# Substitutions in a nanobody designed against a YprB ribonuclease H-like protein

The target is a YprB ribonuclease H-like domain-containing protein from the Patescibacteria group, or possibly one domain of it.

Target sequence: MKPNHIVLDLETQNLFSDVGGKGNLHKLLVSVAGVYSYNSDQFLIYKEAEMPELEKLLRQTDLIIGFNIRHFDLLVLQKYISFDLARIPTLDIMADIVNQVGYRVSLDDVVFATLGNKKSAHGLLAVQYWREGRLDELKNYCLDDVRLTRDLYEHGAKSGEIRFMARDANMPYMKSLNVNWEKYLNGRSTSSPVIQSSLGF

Starting nanobody, numbered sequentially along the chain: QVQLQESGGGLVQAGGSLRLSCVASGRISSSRPTVWFRQAPGKERKFVAAIKYDSTHYAESVKGRFTISRDNAKNTVHLQMNSLKPEDTAVYYCHSGYYKDLDEYWGKGTQVTVSS

A model of the two together, with the target as the first chain:
């Protein structure tokens, strides 16, 4: 039985300022949840009304990969899911960075420095897209973040490192972090030509 | 800890111009967006303009009239507002951070009033 790994990202209908601050995270409502499923090789989108379908996927999930998901996405999602999401193993890229450097960075910074991708869209636009009923733009924004998170994860798992432009000194400098994500690739195998052995140590 | 302070608001006649400034007290990465919002009395806070790296974004209602820019030497973001209309009357807020980020910063706001 192959372990089921997913990449997850959420967008919300509202902001912390709409709900009275960060202490009221539980009042945030999902607009869309984006998923990349390794077992199906599919990008999936779930609206708030489709949380029962997302729950079915999560019950079969052995690893959730994301960026800041332990402190944001999974906490927002929990009220929609009938079992304790904290029981699913996670790879939280933000948490791994914080454990090494003691401060938070944005996904944009890590993706740009590691992959060369430069996101021009601002995350606050996702709430605006929801308010204006621009659902296709919202879905595309969410799935772009899922794709970039997946690509960042795969780079780190293959090369053993990720990078970001650090500003913890007088001048900005490129900072490289070692990551031990190759162990999550070893749980995956297929009969297809998808080769995970290139991420050896 | 970053603090944001807006300035440059005031009373102006329709067709006039104002330049808002948002000064940060600490370092803000160029990849971290700086966003102007505005809020008219009794209305929701609405997006006006954003800058991240060299990329700019505008609400449709202000395109061609407003220009957002960054002065990294002064750690300042500007909003040049031209051809002002009474509909632009609002409190303008400077924001830095991502909507899912626990470390977001807001200024106290600056009033813009456009008389007809």
């Amino acid at each position: 039985m192959k372990p089921n790994h997913i990449v997850l990202d959420l967008e919300t209908q509202n902001l912390f300022s709409d709900v009275g601050g960060k202490g009221n995270l539980h009042k945030l409502l999902v607009s869309v949840a984006g998923v990349y499923s390794y077992n199906s090789d599919q990008f999936l989108i779930y609206k708030e009304a489709e949380m029962p379908e997302l729950e079915k996927l999560l019950r079969q999930t052995d690893l959730i990969i994301g960026f800041n998901i332990r402190h944001f996405d999974l906490l927002v999602l929990q009220k929609y899911i009938s079992f304790d999401l904290a029981r699913i193993p996670t790879l939280d890229i933000m948490a791994d960075i914080v454990n090494q450097v003691g401060y938070r960075v944005s996904l944009d910074d890590v993706v740009f420095a590691t992959l060369g991708n430069k996101k021009s869209a601002h995350g606050l636009l996702a709430v605006q897209y929801w308010r204006e009923g621009r659902l296709d733009e919202l879905k595309n924004y969410c799935l772009d973040d899922v794709r970039l998170t997946r690509d960042l994860y795969e780079h780190g798992a293959k090369s053993g490192e990720i990078r970001f432009m650090a500003r913890d000194a007088n001048m900005p400098y490129m900072k490289s972090l070692n990551v031990n994500w190759e162990k999550y690739l070893n749980g995956r195998s297929t009969s297809s030509p998808v080769i995970q052995s290139s991420l050896g140590f | 800890q970053v603090q944001l302070q807006e300035s440059g608001g005031g009373l102006v006649q329709a067709g006039g111009s104002l330049r808002l400034s948002c000064v940060a007290s600490g370092r803000i990465s160029s990849s971290r967006p700086t966003v102007w919002f505005r809020q008219a009395p009794g209305k929701e806070r609405k997006f006006v303009a954003a800058i991240k790296y060299d990329s700019t974004h505008y609400a449709e209602s202000v395109k061609g009239r407003f220009t957002i820019s960054r002065d990294n030497a002064k750690n300042t973001v500007h909003l040049q507002m031209n051809s002002l209309k009474p509909e632009d009357t609002a409190v303008y807020y400077c924001h830095s951070g991502y909507y899912k980020d626990l470390d977001e910063y807001w200024g106290k706001g600056t009033q813009v009033t456009v008389s007809s």

Every structure and every change in binding described here is a computed prediction, not a measurement.

## Y53Q

The starting nanobody is the first working design, and it cannot be placed reliably on the target. Y53Q replaces an aromatic ring in its CDR2 with a polar amide. Does this mutant show enhanced predicted affinity?

No, diminished. Its placement is also uncertain, so contacts cannot explain the loss.

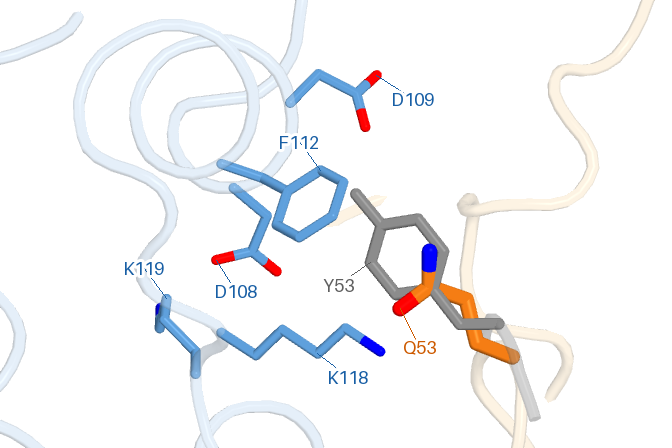
Y53Q with target D108, F112 and K118, showing the old side chain in gray, the new one in orange and target residues in blue. Dashes in these pictures mark polar contacts in a single prediction; the discussion ignores those that don't recur across predictions.

## S29G and Y53S

S29G removes a small CDR1 side chain, and Y53S shrinks the CDR2 tyrosine to serine. Neither original residue has known contacts. Briefly, what does the pair do to predicted binding?

It impairs it, and the binding mode stays unresolved. Both mutants lacking Y53 fall behind, which hints that the ring is useful, although S29G may contribute here.

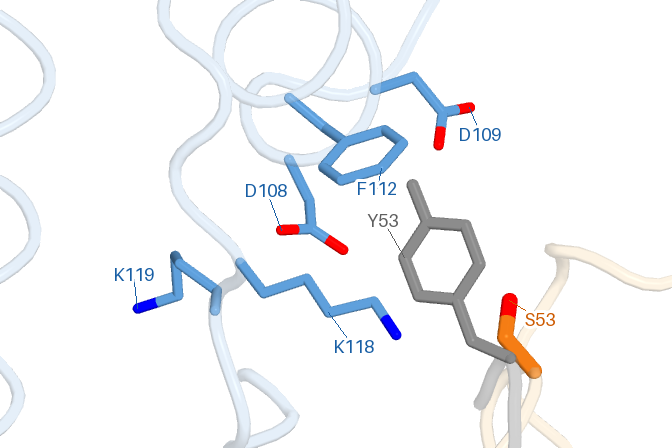
Y53S with target D108, D109, F112 and K118.

## R27M and K100I

These substitutions trade positive charges in CDR1 and CDR3, whose partners are unknown, for hydrophobic side chains. Are they likely to strengthen binding?

No, they probably weaken it. No dependable complex emerges, and the two effects cannot be separated.

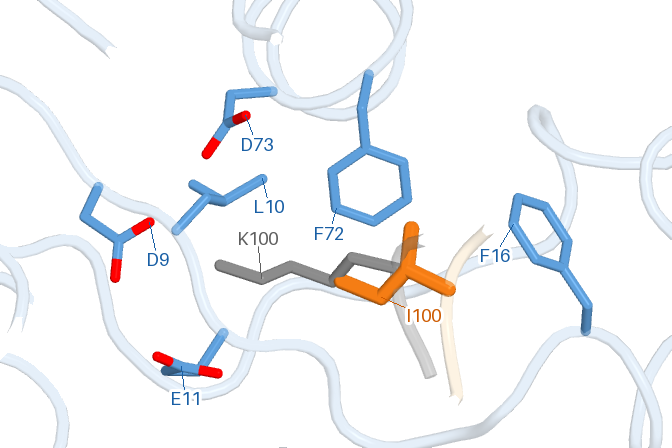
K100I with target D9, E11, F16 and F72.

## K52N

K52N puts a short, neutral amide in place of a CDR2 lysine with no established contacts. Is predicted binding worse or better?

Neither; it is about unchanged. The nanobody still has no settled position, so this says little about what the lysine could do at an interface.

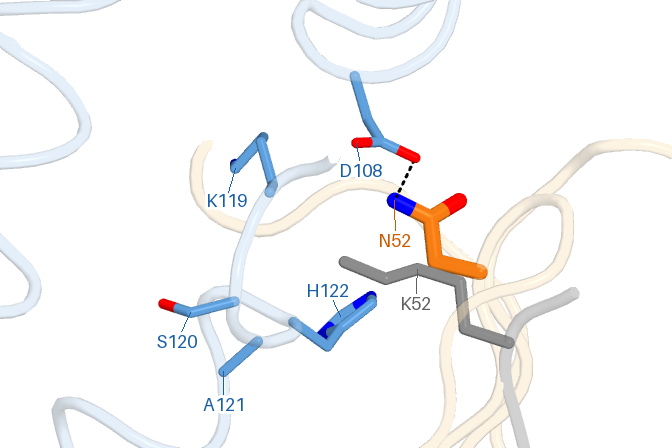
K52N with target D108, K119 and H122.

## S29Q

S29Q lengthens a polar CDR1 side chain whose surroundings are uncertain. Is affinity expected to be enhanced over the working design?

No, it is comparable. The docking remains unreliable, and the longer reach brings no apparent benefit.

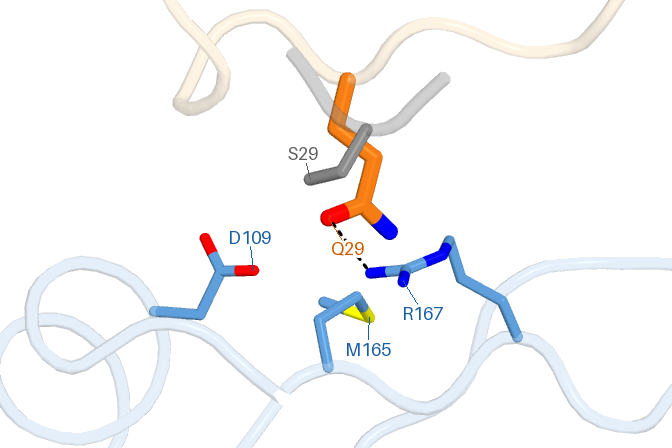
S29Q with target D109, M165 and R167.

## K52L and L102H

K52L makes a CDR2 position hydrophobic, while L102H makes a CDR3 position more polar. Neither old residue can be assigned a partner. What is the predicted effect on binding?

Binding is impaired, with no trustworthy contacts to show why. The earlier tolerance of K52N suggests that losing the charge is not the whole cause, but either new side chain could be responsible.

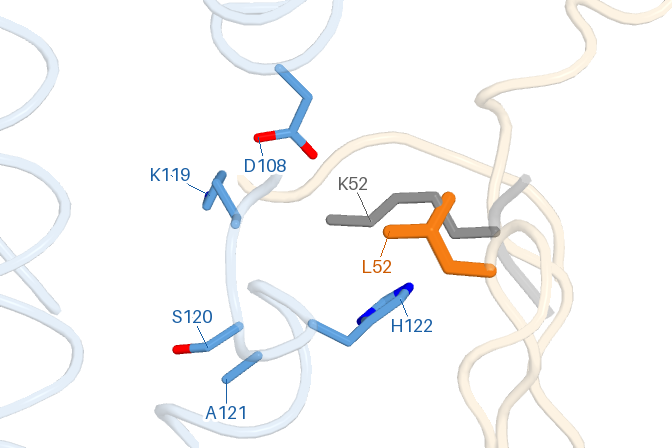
K52L with target D108, K119 and H122.

## H57N and Y98W

H57N swaps a CDR2 ring for a small amide, and Y98W enlarges a CDR3 aromatic. What the original residues touch is unresolved. Is the pair likely to strengthen binding?

No, it is probably neutral. The placement stays doubtful, and two small effects cannot be told from two that cancel.

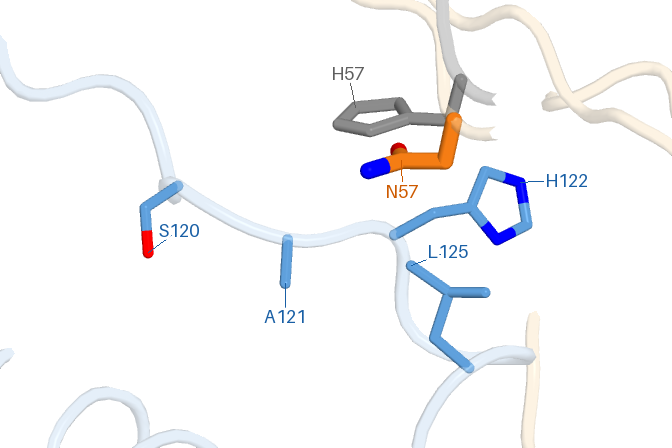
H57N with target S120, A121, H122 and L125.

## K100N

K100N replaces the CDR3 lysine, still without known partners, with a neutral asparagine. Is modelled binding worse or better?

Worse. There is no reliable geometry to interpret, but this substitution stands alone. Together with the mutant carrying K100I, it suggests that the lysine's charge or length matters.

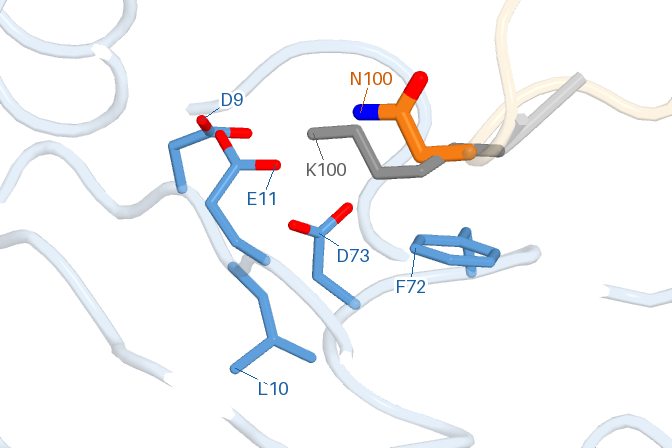
K100N with target D9, L10, E11 and F72.

## H57Y and Y99W

H57Y in CDR2 and Y99W in CDR3 each install a larger aromatic where no contacts are yet defined. Does this mutant show enhanced predicted affinity?

Yes, enhanced, and the pair is carried into the working design. The nanobody now has a credible position on the target. Its W99 nestles among target T12, L15, F16, L28, F72 and L124. Its Y57 lies against target S120, A121 and L125 and hydrogen-bonds to the backbone of S120 and A121.

A broad indole suits such a largely hydrophobic pocket and may anchor the loop, although the gain cannot be assigned to either substitution alone.

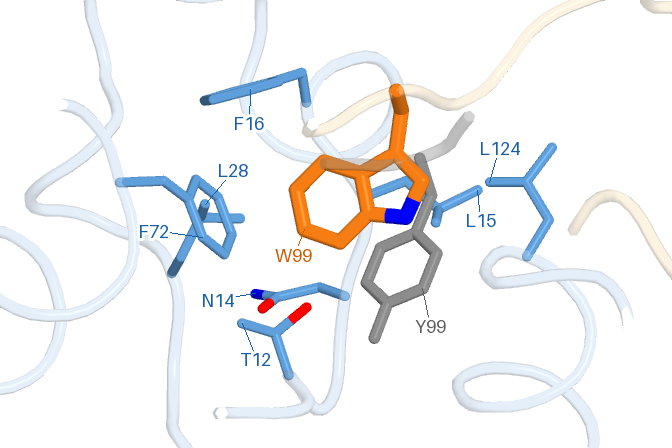
Y99W with target L15, F16, L28, F72 and L124.

## G97H

G97H adds a ring to a CDR3 glycine whose backbone hydrogen-bonds to target H122. What does it do to predicted binding?

It has essentially no effect, so the glycine stays. H97 rests against target L15 and L125, and the nanobody shifts. Binder S29 gains a hydrogen bond to target D109, S31 meets D108, and Y98 bonds to the backbone of L107.

Meanwhile, binder Y53 leaves target K118, Y57 leaves S120, and K100 loses its hydrogen bond to the backbone of L10. The gains and losses appear to cancel.

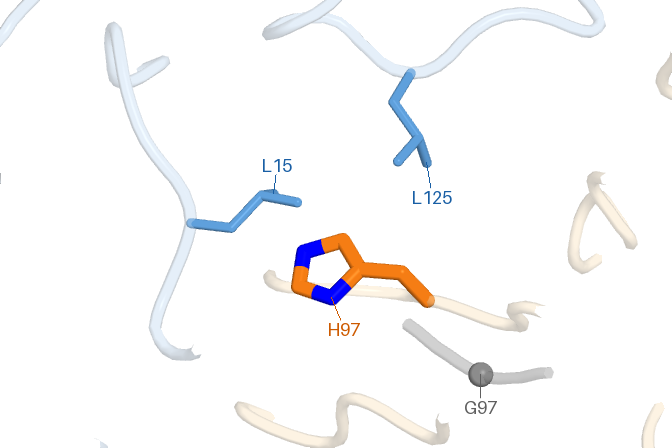
G97H with target L15 and L125.

## S31R and D101E

In CDR1, S31 hydrogen-bonds to target D109. In CDR3, D101 uses its backbone to hydrogen-bond to target R104. Are S31R and D101E together likely to strengthen binding?

Yes, and by a large predicted margin. Both join the working design. E101 keeps the backbone bond to R104, lies against target F67, M94 and S106, and adds a hydrogen bond to the backbone of L107. R31 only grazes target F112, and binder Y57 loses contact with S120.

The contacts point toward the glutamate, whose extra methylene may bring its carboxylate within reach of the target backbone. This pair alone cannot establish that.

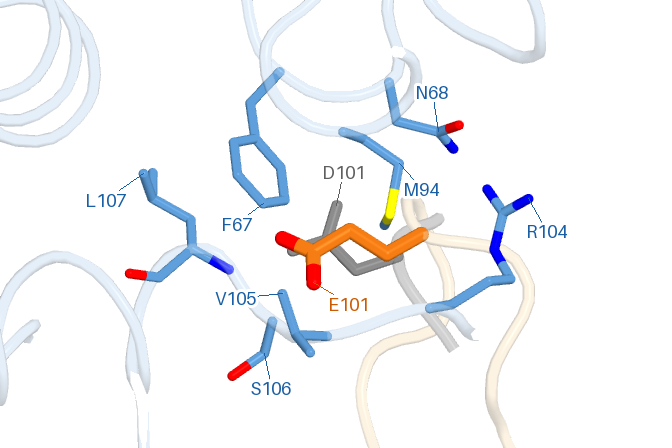
D101E with target F67, M94, R104, S106 and L107.

## L102I

Binder L102 rests against target F16 and R104. L102I keeps its size and hydrophobicity but moves the branch closer to the backbone. Is predicted binding worse or better?

Far worse, and the substitution is dropped. I102 contacts target V105 instead. Elsewhere in CDR3, Y98 loses a hydrogen bond to target D108, and W99 pulls away from L28 and F72. The β-branched side chain probably changes how the loop sits, so that a conservative swap disturbs its neighbours as well.

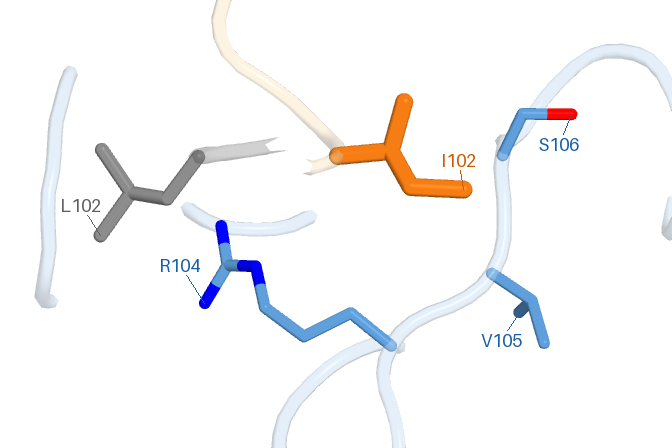
L102I with target R104, V105 and S106, with the old binder overlaid on the new pose.

## E101D

E101D restores the shorter acid while keeping R31. The glutamate it replaces touches target F67, M94 and S106 and hydrogen-bonds with R104 and L107. Is affinity expected to be enhanced?

No, it is greatly diminished, so E101 stays. D101 only brushes target F67, R104, S106 and L107, and a new contact between binder E104 and target K22 does not compensate.

This reversal isolates position 101. Both residues carry the same charge, so reach is the likely difference, and R31 cannot sustain the earlier gain without the glutamate.

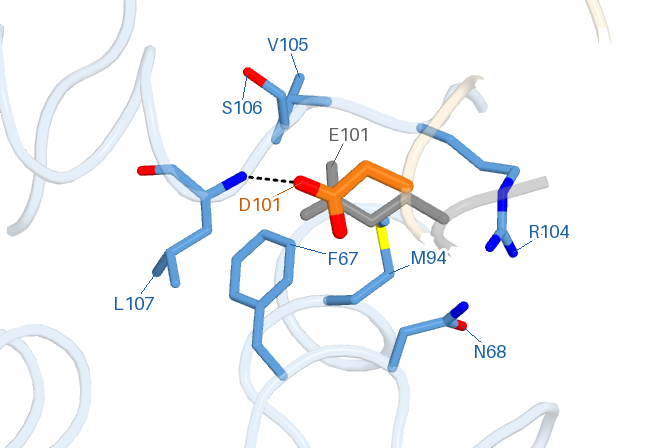
E101D with target F67, M94, R104, S106 and L107.

## L102Y

L102Y replaces the leucine lying against target F16 and R104 with a larger, hydroxyl-bearing ring. What is the predicted effect on binding?

It improves it greatly, and Y102 enters the working design. The tyrosine retains both partners, extends to target K22 and H71, and hydrogen-bonds to the backbone of H71. Binder E101 gives up its backbone bond to R104, evidently an affordable loss.

Like leucine, tyrosine avoids the β-branch of isoleucine. Its flat ring and polar tip also seem well suited to a patch that mixes aromatic and long basic side chains.

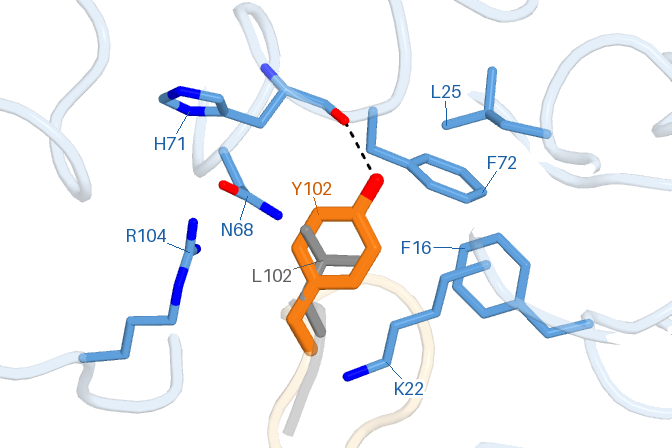
L102Y with target F16, K22, H71 and R104.

## R31S and W99Y

In the current working design, R31 forms a salt bridge with target D109 and also touches D108 and F112. W99 sits among target L15, F16, L28, F72 and L124. R31S and W99Y return both positions to their starting residues. Is this likely to strengthen binding?

No, it probably weakens it severely, and neither is kept. S31 offers only a hydrogen bond to D109. Y99 bonds to target T12 and touches L15, L124 and A126, but no longer reaches F16, L28 or F72.

New contacts of binder K52 with target D108 and Y57 with A121, along with a salt bridge from E44 to target R131, do not make up the difference. The emptier pocket and the lost R31 salt bridge could both contribute.

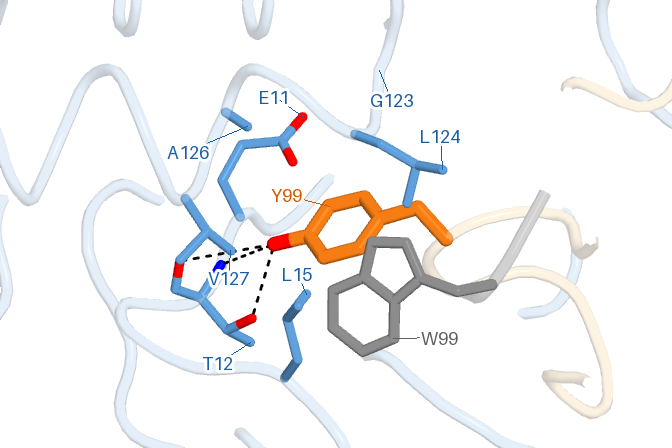
W99Y with target T12, L15, L124 and A126.

## K52H and W99R

Binder K52 forms a salt bridge with target D108, and W99 occupies the pocket lined by L15, F16, L28, F72 and L124. Is modelled binding worse or better with K52H and W99R?

Worse, so the working design stands. H52 trades the salt bridge for hydrogen bonds to D108 and the backbone of target K119, which it also leans against. R99 bonds to target T12 but keeps only F16 of the tryptophan's partners.

Binder E44 and R45 engage target R131, and Y53 bonds to D108, while R31 loses its packing against D108 and D109. A charged side chain probably fits the hydrophobic pocket poorly, though K52H may share the cost.

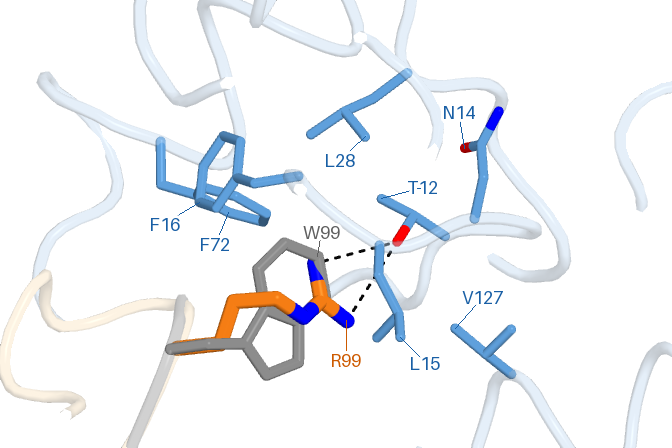
W99R with target T12, L15, F16, L28 and F72.

## What the target wants from a binder

The best design carries S31R, H57Y, Y99W, D101E and L102Y. It is predicted to bind far better than the starting nanobody, with a confidently modelled interface.

Final sequence: QVQLQESGGGLVQAGGSLRLSCVASGRISSRRPTVWFRQAPGKERKFVAAIKYDSTYYAESVKGRFTISRDNAKNTVHLQMNSLKPEDTAVYYCHSGYWKEYDEYWGKGTQVTVSS

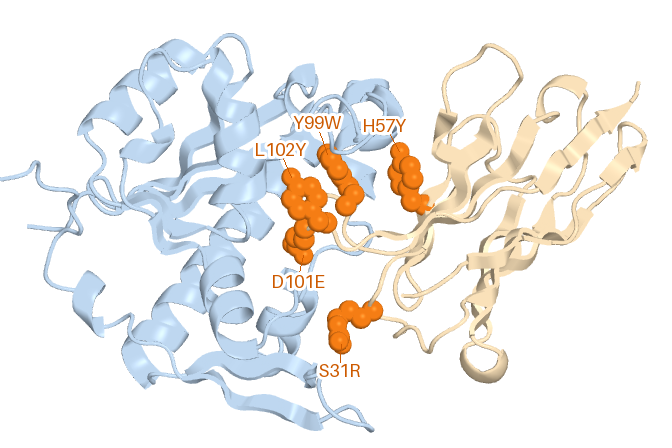
The final complex, with the target in pale blue, the binder in pale orange and the side chains that differ from the start as orange spheres.

The predictions favor an interface centred on CDR3, with the clearest evidence at positions 101 and 102. Position 101 needs glutamate's length to lie along target F67 and M94 and reach the backbone of L107. Position 102 does best with tyrosine against target F16, K22, H71 and R104.

Lysine is favored at 100, where it forms salt bridges with target D9 and E11. Tryptophan appears best at 99 for the pocket around target F16, L28 and F72, though it is only ever changed alongside another residue.

Around this core, the model pairs binder R31 and K52 with the acidic target residues D109 and D108, and Y98 also hydrogen-bonds to D108. Binder V35, F37, F47, Y57 and H95 cover target L124 and L125, while Y53 rests against K118. The individual worth of these contacts is less certain.

The predictions argue against shortening the acid at 101, placing isoleucine at 102, or giving up K100 or Y53. More tentatively, they disfavor a smaller or charged residue at 99, where a new hydrogen bond seems a poor exchange for a well-filled hydrophobic pocket.